The target is a DUF2087 domain-containing protein from Actinomycetota.

Target sequence: MTEQIDQFFNPDGTLISIPVKSAKKIAVLLHIARDLSPTAKYPEKELNAIIAKYHDDTAAIRRHMIEYGILERDSESVYWVSVNS

Starting nanobody, numbered sequentially along the chain: EVQLLESGGGEVQPGGSLRLSCAASGFTVSSYWMSWYRQAPGKQREWVSTILLVGFTFYAESVKGRFTISRDNAKNTLYLQMSSLRAEDTAVYYCARLALKGSGSSDESKDVWGQGTLVTVKP

Structure prediction before any mutation:
Amino acid sequence: MTEQIDQFFNPDGTLISIPVKSAKKIAVLLHIARDLSPTAKYPEKELNAIIAKYHDDTAAIRRHMIEYGILERDSESVYWVSVNS
Amino acid sequence: EVQLLESGGGEVQPGGSLRLSCAASGFTVSSYWMSWYRQAPGKQREWVSTILLVGFTFYAESVKGRFTISRDNAKNTLYLQMSSLRAEDTAVYYCARLALKGSGSSDESKDVWGQGTLVTVKP
Repeated sequence: MTEQIDQFFNPDGTLISIPVKSAKKIAVLLHIARDLSPTAKYPEKELNAIIAKYHDDTAAIRRHMIEYGILERDSESVYWVSVNS
Repeated sequence: EVQLLESGGGEVQPGGSLRLSCAASGFTVSSYWMSWYRQAPGKQREWVSTILLVGFTFYAESVKGRFTISRDNAKNTLYLQMSSLRAEDTAVYYCARLALKGSGSSDESKDVWGQGTLVTVKP
């Protein structure tokens, strides 16, 4: 499913490294975010558990997903997939 | 029945432009992550562009600045405007509705693909 980004993943599906170039980084982030529900809200610990299947530095992944508008969060660190209002 | 139908492919000279269309039926395009992918002969299918529910757009580095993804919600259609085309852009282009697998619905847990439209950039 993640064409052009296979080079960034180990055979077991974990991420080797976060890409430096924004286009490949975004593609990796979108790949990981596909495990989420578009209607659920995720407390930070629950989101970390999903991300940890791919990468140990869950804070970096969360930060990148917020920066690119893939996720939104509130002041209590509850995250959700960005949707139209 | 959920379906995606691509059109607009054809032959074009280097530096030319084409607009691809992807007509969707059975669902609303603005309610899903929608993407374009392409596959050149003998190569893996590669990501080209994605538009999120909120309308943010993202592009592969190889097409950034030359291609624009958009949607027309009234026509329920996804577009890819391609300009400054190069020989390496020659491929079958596919429209896709990307599943968010955490949704729990079996019907919505699978990606939906069109049959593709061929773009040929002549040398």

Nothing here has been assayed: all structures and all effects on binding are a model's predictions.

## Design 1: Gly102Lys

The starting nanobody is the template until a variant outranks it. Its Gly102, in CDR3, makes backbone-to-backbone hydrogen bonds with target Asp35 and Leu36. A swap to lysine is predicted to impair binding severely. The model cannot place this variant confidently; a side chain may crowd the closely paired backbones.

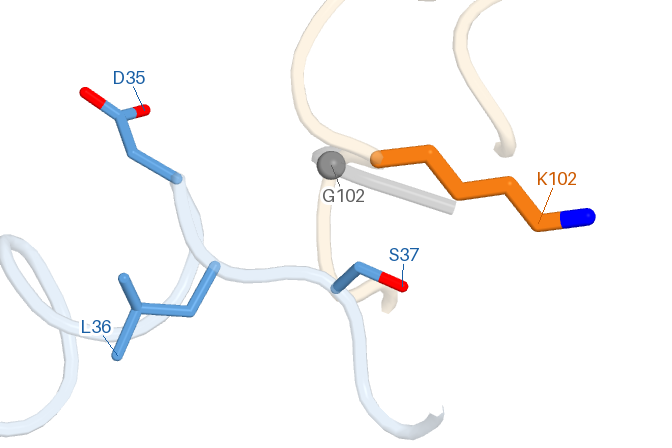
Gly102Lys beside target Asp35, Leu36 and Ser37, with the old residue gray, the new one orange and the target's residues blue. In every panel, a dashed line is a polar contact in that particular model; the text goes by what most predictions agree on, which may be fewer bonds.

## Design 2: Val54Pro

Proline replaces Val54, a CDR2 residue resting against target Ser82 and Val83. The modelled interface deteriorates sharply, leaving no reliable pose. Proline restricts the backbone and removes its amide hydrogen, which this version of the loop may tolerate poorly.

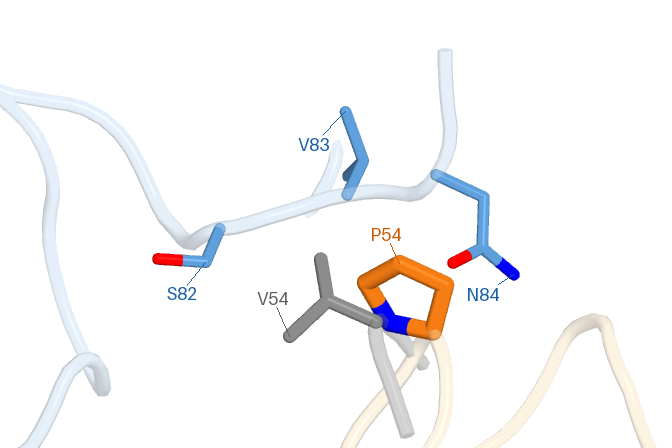
Val54Pro laid onto the template's pose, near target Ser82, Val83 and Asn84.

## Design 3: Phe58Trp

Phe58 of CDR2 lies against target Ile26 and Tyr68. With tryptophan there, the nanobody is expected to be a much weaker binder. Its placement is uncertain, but the larger ring system plausibly overfills a site that suits phenylalanine.

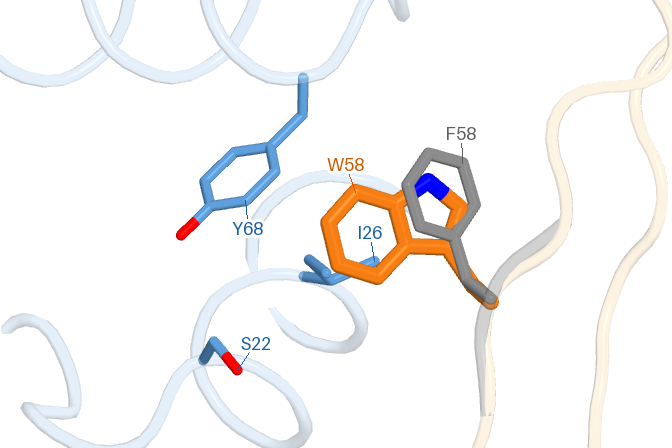
Phe58Trp overlaid on the template's pose, with target Ser22, Ile26 and Tyr68.

## Design 4: Gly102Phe

This swap puts phenylalanine at Gly102, where CDR3 pairs with the main chain of target Asp35 and Leu36. Predicted binding falls steeply, and no dependable pose emerges. An aromatic ring fares as poorly as lysine, suggesting a problem of bulk or backbone shape more than charge.

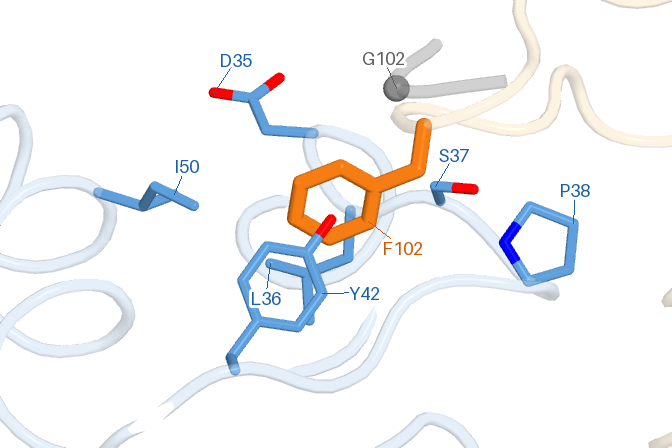
Gly102Phe on the template's pose, with target Asp35 to Pro38, Tyr42 and Ile50.

## Design 5: Val54Tyr

The binder's Val54, in contact with target Ser82 and Val83, becomes tyrosine. The swap is predicted to impair binding, though less drastically than proline. The new contacts are unresolved; a long aromatic side chain may fit this target loop less neatly than compact valine.

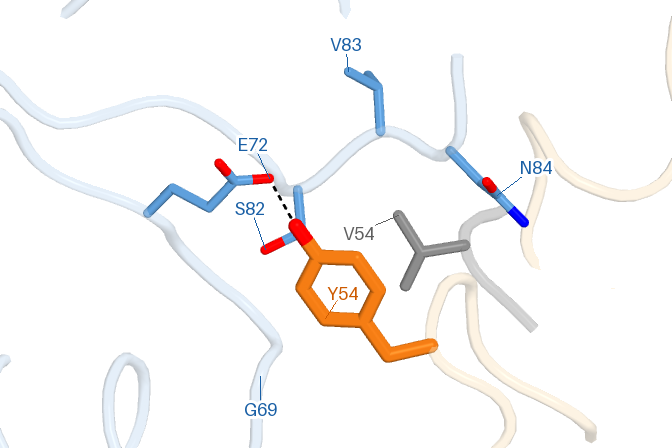
Val54Tyr among target Gly69, Glu72 and Ser82 to Asn84.

## Design 6: Leu52Tyr

Leu52 in CDR2 makes a hydrophobic contact with target Ile70. Swapping it for tyrosine gives what is expected to be a far weaker binder, with no settled pose. A rigid ring with a polar tip is probably hard to accommodate where aliphatic side chains meet.

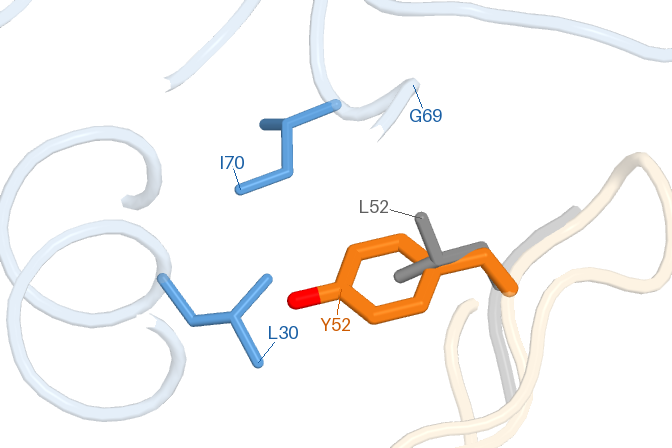
Leu52Tyr superposed on the template's pose, beside target Leu30, Gly69 and Ile70.

## Design 7: Leu53Arg, Val54Ala, Leu100Phe, Lys101Gly

In CDR2, Leu53 touches target Val83 and hydrogen-bonds through its backbone to Asn84, while Val54 meets target Ser82 and Val83. In CDR3, Leu100 leans on target Arg34 and Pro38, and Lys101 pairs its backbone with that of Arg34. Together, the four swaps are predicted to impair binding. The pose is unreliable, and no single swap can be blamed.

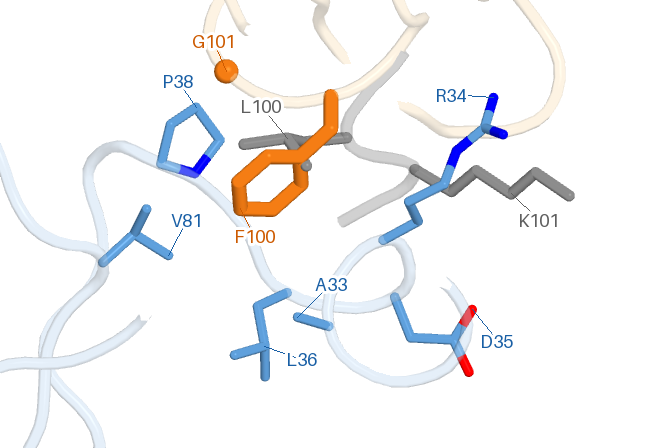
Leu100Phe and Lys101Gly near target Ala33 to Leu36, Pro38 and Val81.

## Design 8: Ser30Leu

Ser30 in CDR1, which only grazes target Asn84, becomes leucine. Predicted binding is essentially unchanged, so the template keeps serine. Leucine does settle against Asn84, but a hydrophobic contact with a polar residue at the rim seems to be worth little.

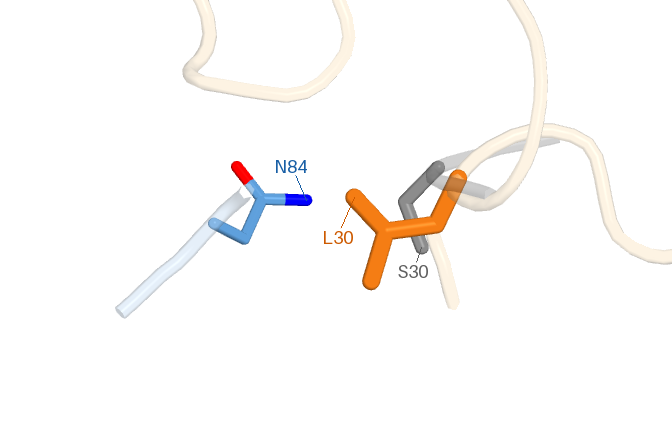
Ser30Leu next to target Asn84.

## Design 9: Gly102Val

Valine takes the place of the binder's Gly102, the backbone partner of target Asp35 and Leu36. The modelled interface deteriorates badly, and the nanobody's position becomes uncertain. Charged, aromatic and branched replacements now agree, implying that this spot depends on glycine's small size or conformational freedom.

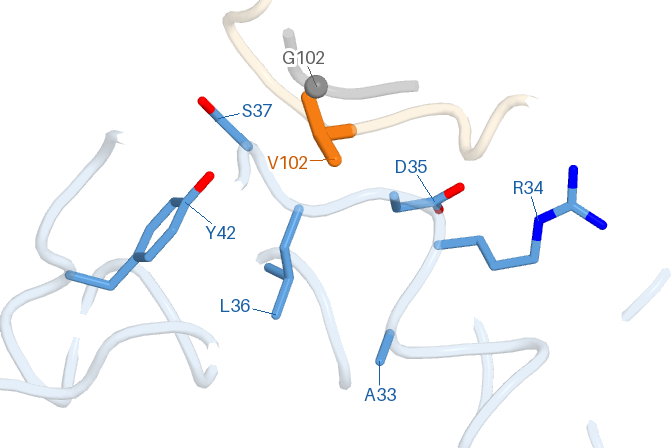
Gly102Val laid onto the template's pose, with target Ala33 to Ser37 and Tyr42.

## Design 10: Trp33Phe

Trp33 of CDR1 spans target Leu30, Ala33 and Arg34 on a helix, along with Ile70 and Val81. Phenylalanine here is predicted to impair binding greatly. No trustworthy pose results, but the smaller ring likely cannot cover this broad, mostly hydrophobic patch.

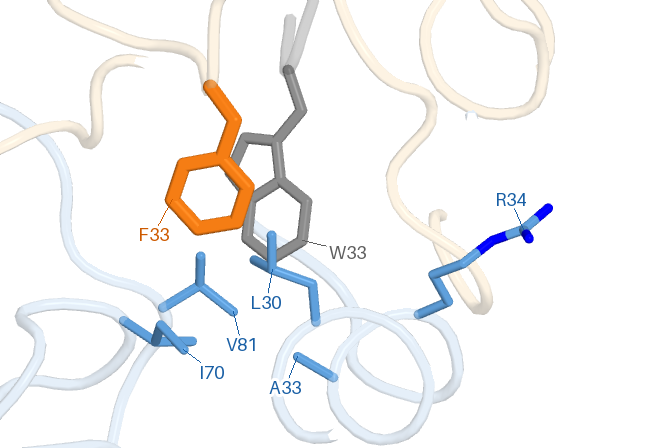
Trp33Phe amid target Leu30, Ala33, Arg34, Ile70 and Val81.

## Design 11: Val54Lys, Phe58Pro, Leu98Ile, Leu100Asp

These swaps alter the CDR2 contacts of Val54 with target Ser82 and Val83, and of Phe58 with target Ile26 and Tyr68. In CDR3, Leu98 and Leu100 both touch target Arg34, with Leu100 also reaching Pro38. A much weaker binder is expected, and the model finds no convincing arrangement. Losing the Phe58 ring could contribute, but the effects cannot be separated.

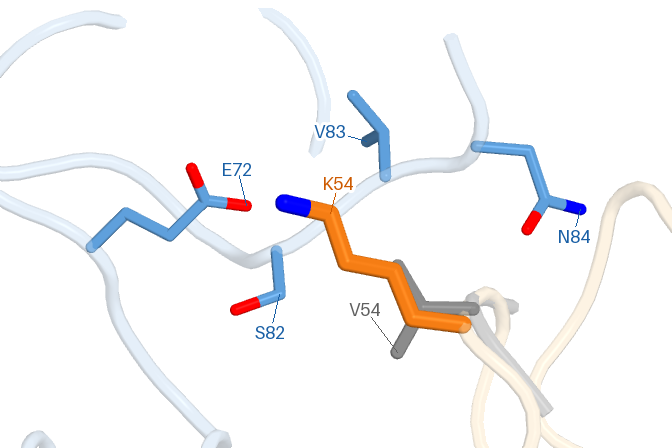
Val54Lys overlaid on the template's pose, near target Glu72 and Ser82 to Asn84.

## Design 12: Gly55Leu

Gly55 in CDR2 makes only glancing contact with target Asn84. When it becomes leucine, the modelled interface deteriorates severely and the pose is in doubt. So slight a contact does not explain the loss; glycine may be needed for the loop to turn.

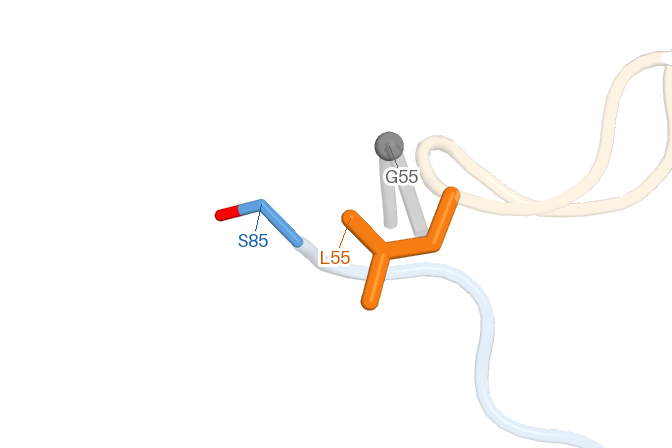
Gly55Leu with target Ser85.

## Design 13: Asp111Ala

Asp111 in CDR3 forms a salt bridge with target Arg34. The swap to alanine is predicted to impair binding heavily. Although the variant has no firm pose, alanine cannot pair with a positive charge, so the missing salt bridge is the likely cause.

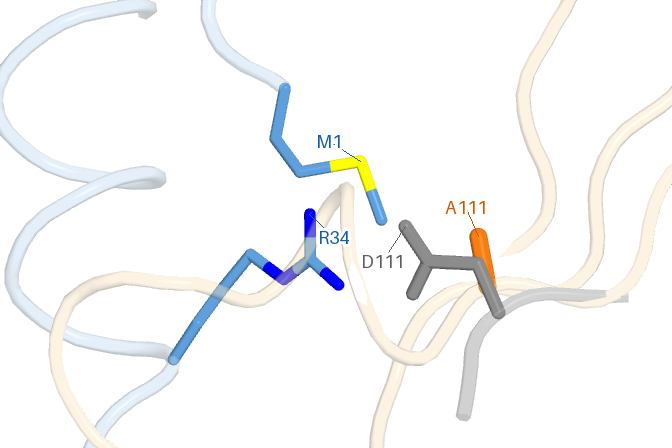
Asp111Ala on the template's pose, with target Met1 and Arg34.

## Design 14: Phe58Met

Methionine replaces the binder's Phe58, the ring lying against target Ile26 and Tyr68. This design is expected to bind far more weakly, and its contacts cannot be read with confidence. With tryptophan also disfavored, the site appears to select for phenylalanine's size and flat shape as well as its hydrophobicity.

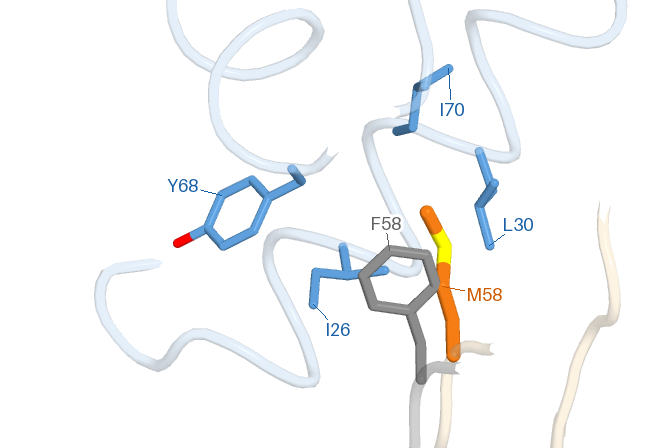
Phe58Met among target Ile26, Leu30, Tyr68 and Ile70.

## Design 15: Ala99Gly

Ala99 in CDR3 hydrogen-bonds through its backbone to target Arg34. Trimming it to glycine is predicted to improve binding, and this design becomes the template. The hydrogen bond persists, and the binder's Val54 gains contact with target Asn84. Added flexibility may let CDR3 settle more comfortably, though the local contacts offer no clear explanation.

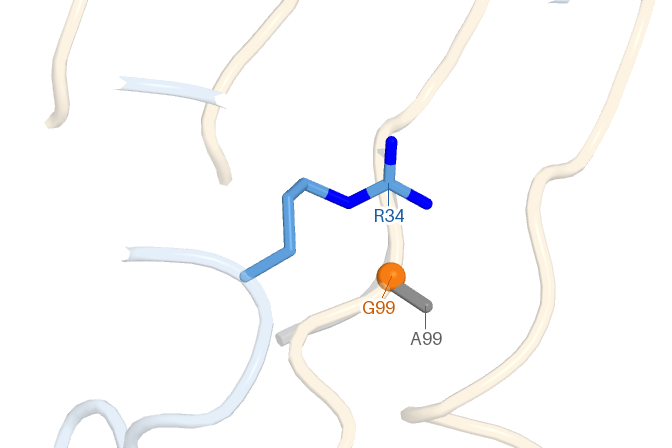
Ala99Gly beside target Arg34.

## Design 16: Val54Pro

On the Gly99 template, Val54 touches target Ser82, Val83 and Asn84. With proline in its place, the modelled interface again deteriorates sharply and yields no credible pose. The change in CDR3 apparently does not relieve whatever strain proline puts on CDR2.

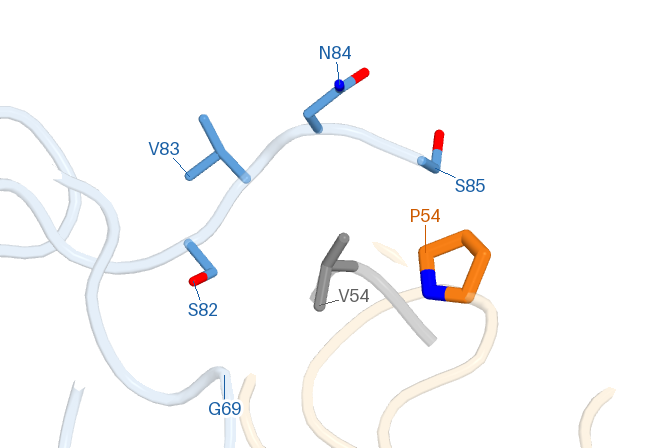
Val54Pro laid onto the template's pose, with target Gly69 and Ser82 to Ser85.

## Design 17: Leu53Met

Leu53 of CDR2, which sits against target Val83, becomes methionine. The result is expected to be a much stronger binder, so the template now carries Met53 and Gly99. Methionine keeps the Val83 contact and also reaches target Pro38, probably because its unbranched chain can extend between the two loops. Elsewhere, the binder's Lys101 comes to rest on target Arg34, while Val54 draws away from target Asn84.

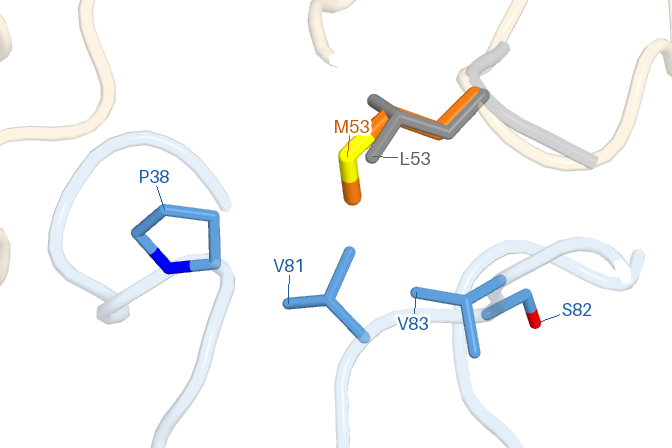
Leu53Met with target Pro38 and Val81 to Val83.

## Design 18: Val54Gly

Glycine removes the side chain with which the binder's Val54 meets target Ser82 and Val83. This is predicted to impair binding, and valine stays in the template. Gly54 merely brushes target Ser82 through Ser85. The binder's Phe56 gains contact with target Tyr68, but that seemingly cannot offset the lost packing.

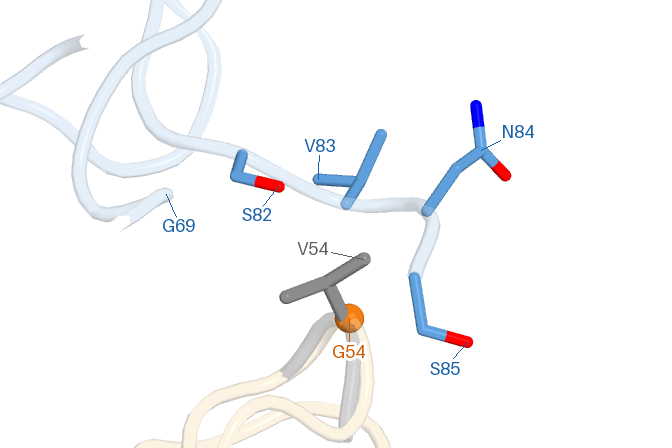
Val54Gly near target Gly69 and Ser82 to Ser85.

## Design 19: Val54Pro, Phe56Asn, Leu98Ile, Gly99Ala

In the template's CDR2, Val54 contacts target Ser82 and Val83, and Phe56 covers target Gly69. In CDR3, Leu98 now only skims target Arg34, to which Gly99 makes a backbone hydrogen bond. With all four swaps, the modelled interface improves, and the set is carried forward.

Pro54 keeps valine's contacts, Asn56 hydrogen-bonds to the backbone of target Tyr68 and Gly69, and Ile98 lies against Arg34. The restored Ala99 hardly reaches that arginine, and the binder's Trp33 and Lys101 no longer pack against it. Proline alone is strongly disfavored on both earlier templates, so its effect seems to depend on its surroundings, perhaps Met53 or Asn56. None of the four swaps can be credited individually.

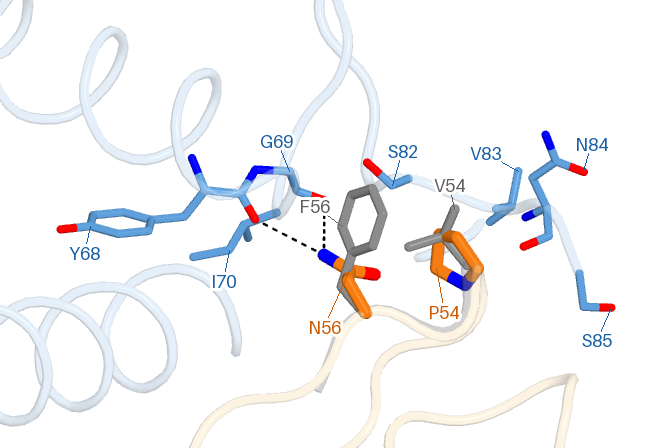
Val54Pro and Phe56Asn with target Tyr68 to Ile70 and Ser82 to Ser85.

## The resulting nanobody

Design 19 ranks best overall and is expected to be a far stronger binder than the start, with a confidently modelled interface. It differs from the start by Leu53Met, Val54Pro, Phe56Asn and Leu98Ile.

Final sequence: EVQLLESGGGEVQPGGSLRLSCAASGFTVSSYWMSWYRQAPGKQREWVSTILMPGNTFYAESVKGRFTISRDNAKNTLYLQMSSLRAEDTAVYYCARIALKGSGSSDESKDVWGQGTLVTVKP

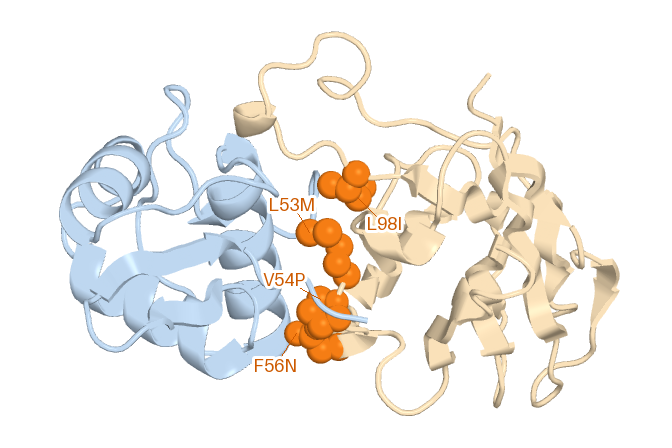
The whole final complex, with the target pale blue, the binder pale orange and the side chains that differ from the start as orange spheres.

## What this target wants

The predictions favor a closely fitted hydrophobic center: tryptophan at binder position 33 over the patch around target Leu30, leucine at 52 against target Ile70, and phenylalanine at 58 against target Ile26 and Tyr68. Framework residues, including Glu46 and Trp47 at target Gln4, add contacts whose importance is untested.

Around target Arg34, they favor an acidic partner at binder position 111 and glycine at 102, where CDR3 pairs with the target's backbone. Aliphatic residues at 98 and 100 also touch the arginine, though neither position is varied alone.

In CDR2, methionine at 53 brings the largest predicted gain of any single swap, although in the final model it retains only its packing on target Val83. Position 54 appears to need a compact nonpolar side chain: valine, or proline in the final combination. That combination also accommodates asparagine at 56, bonding to the target's backbone.

The predictions argue against adding side chains at Gly55 or Gly102, removing the charge of Asp111, putting tyrosine or glycine at 54, and resizing the binder's central hydrophobic residues, even by swaps that look conservative.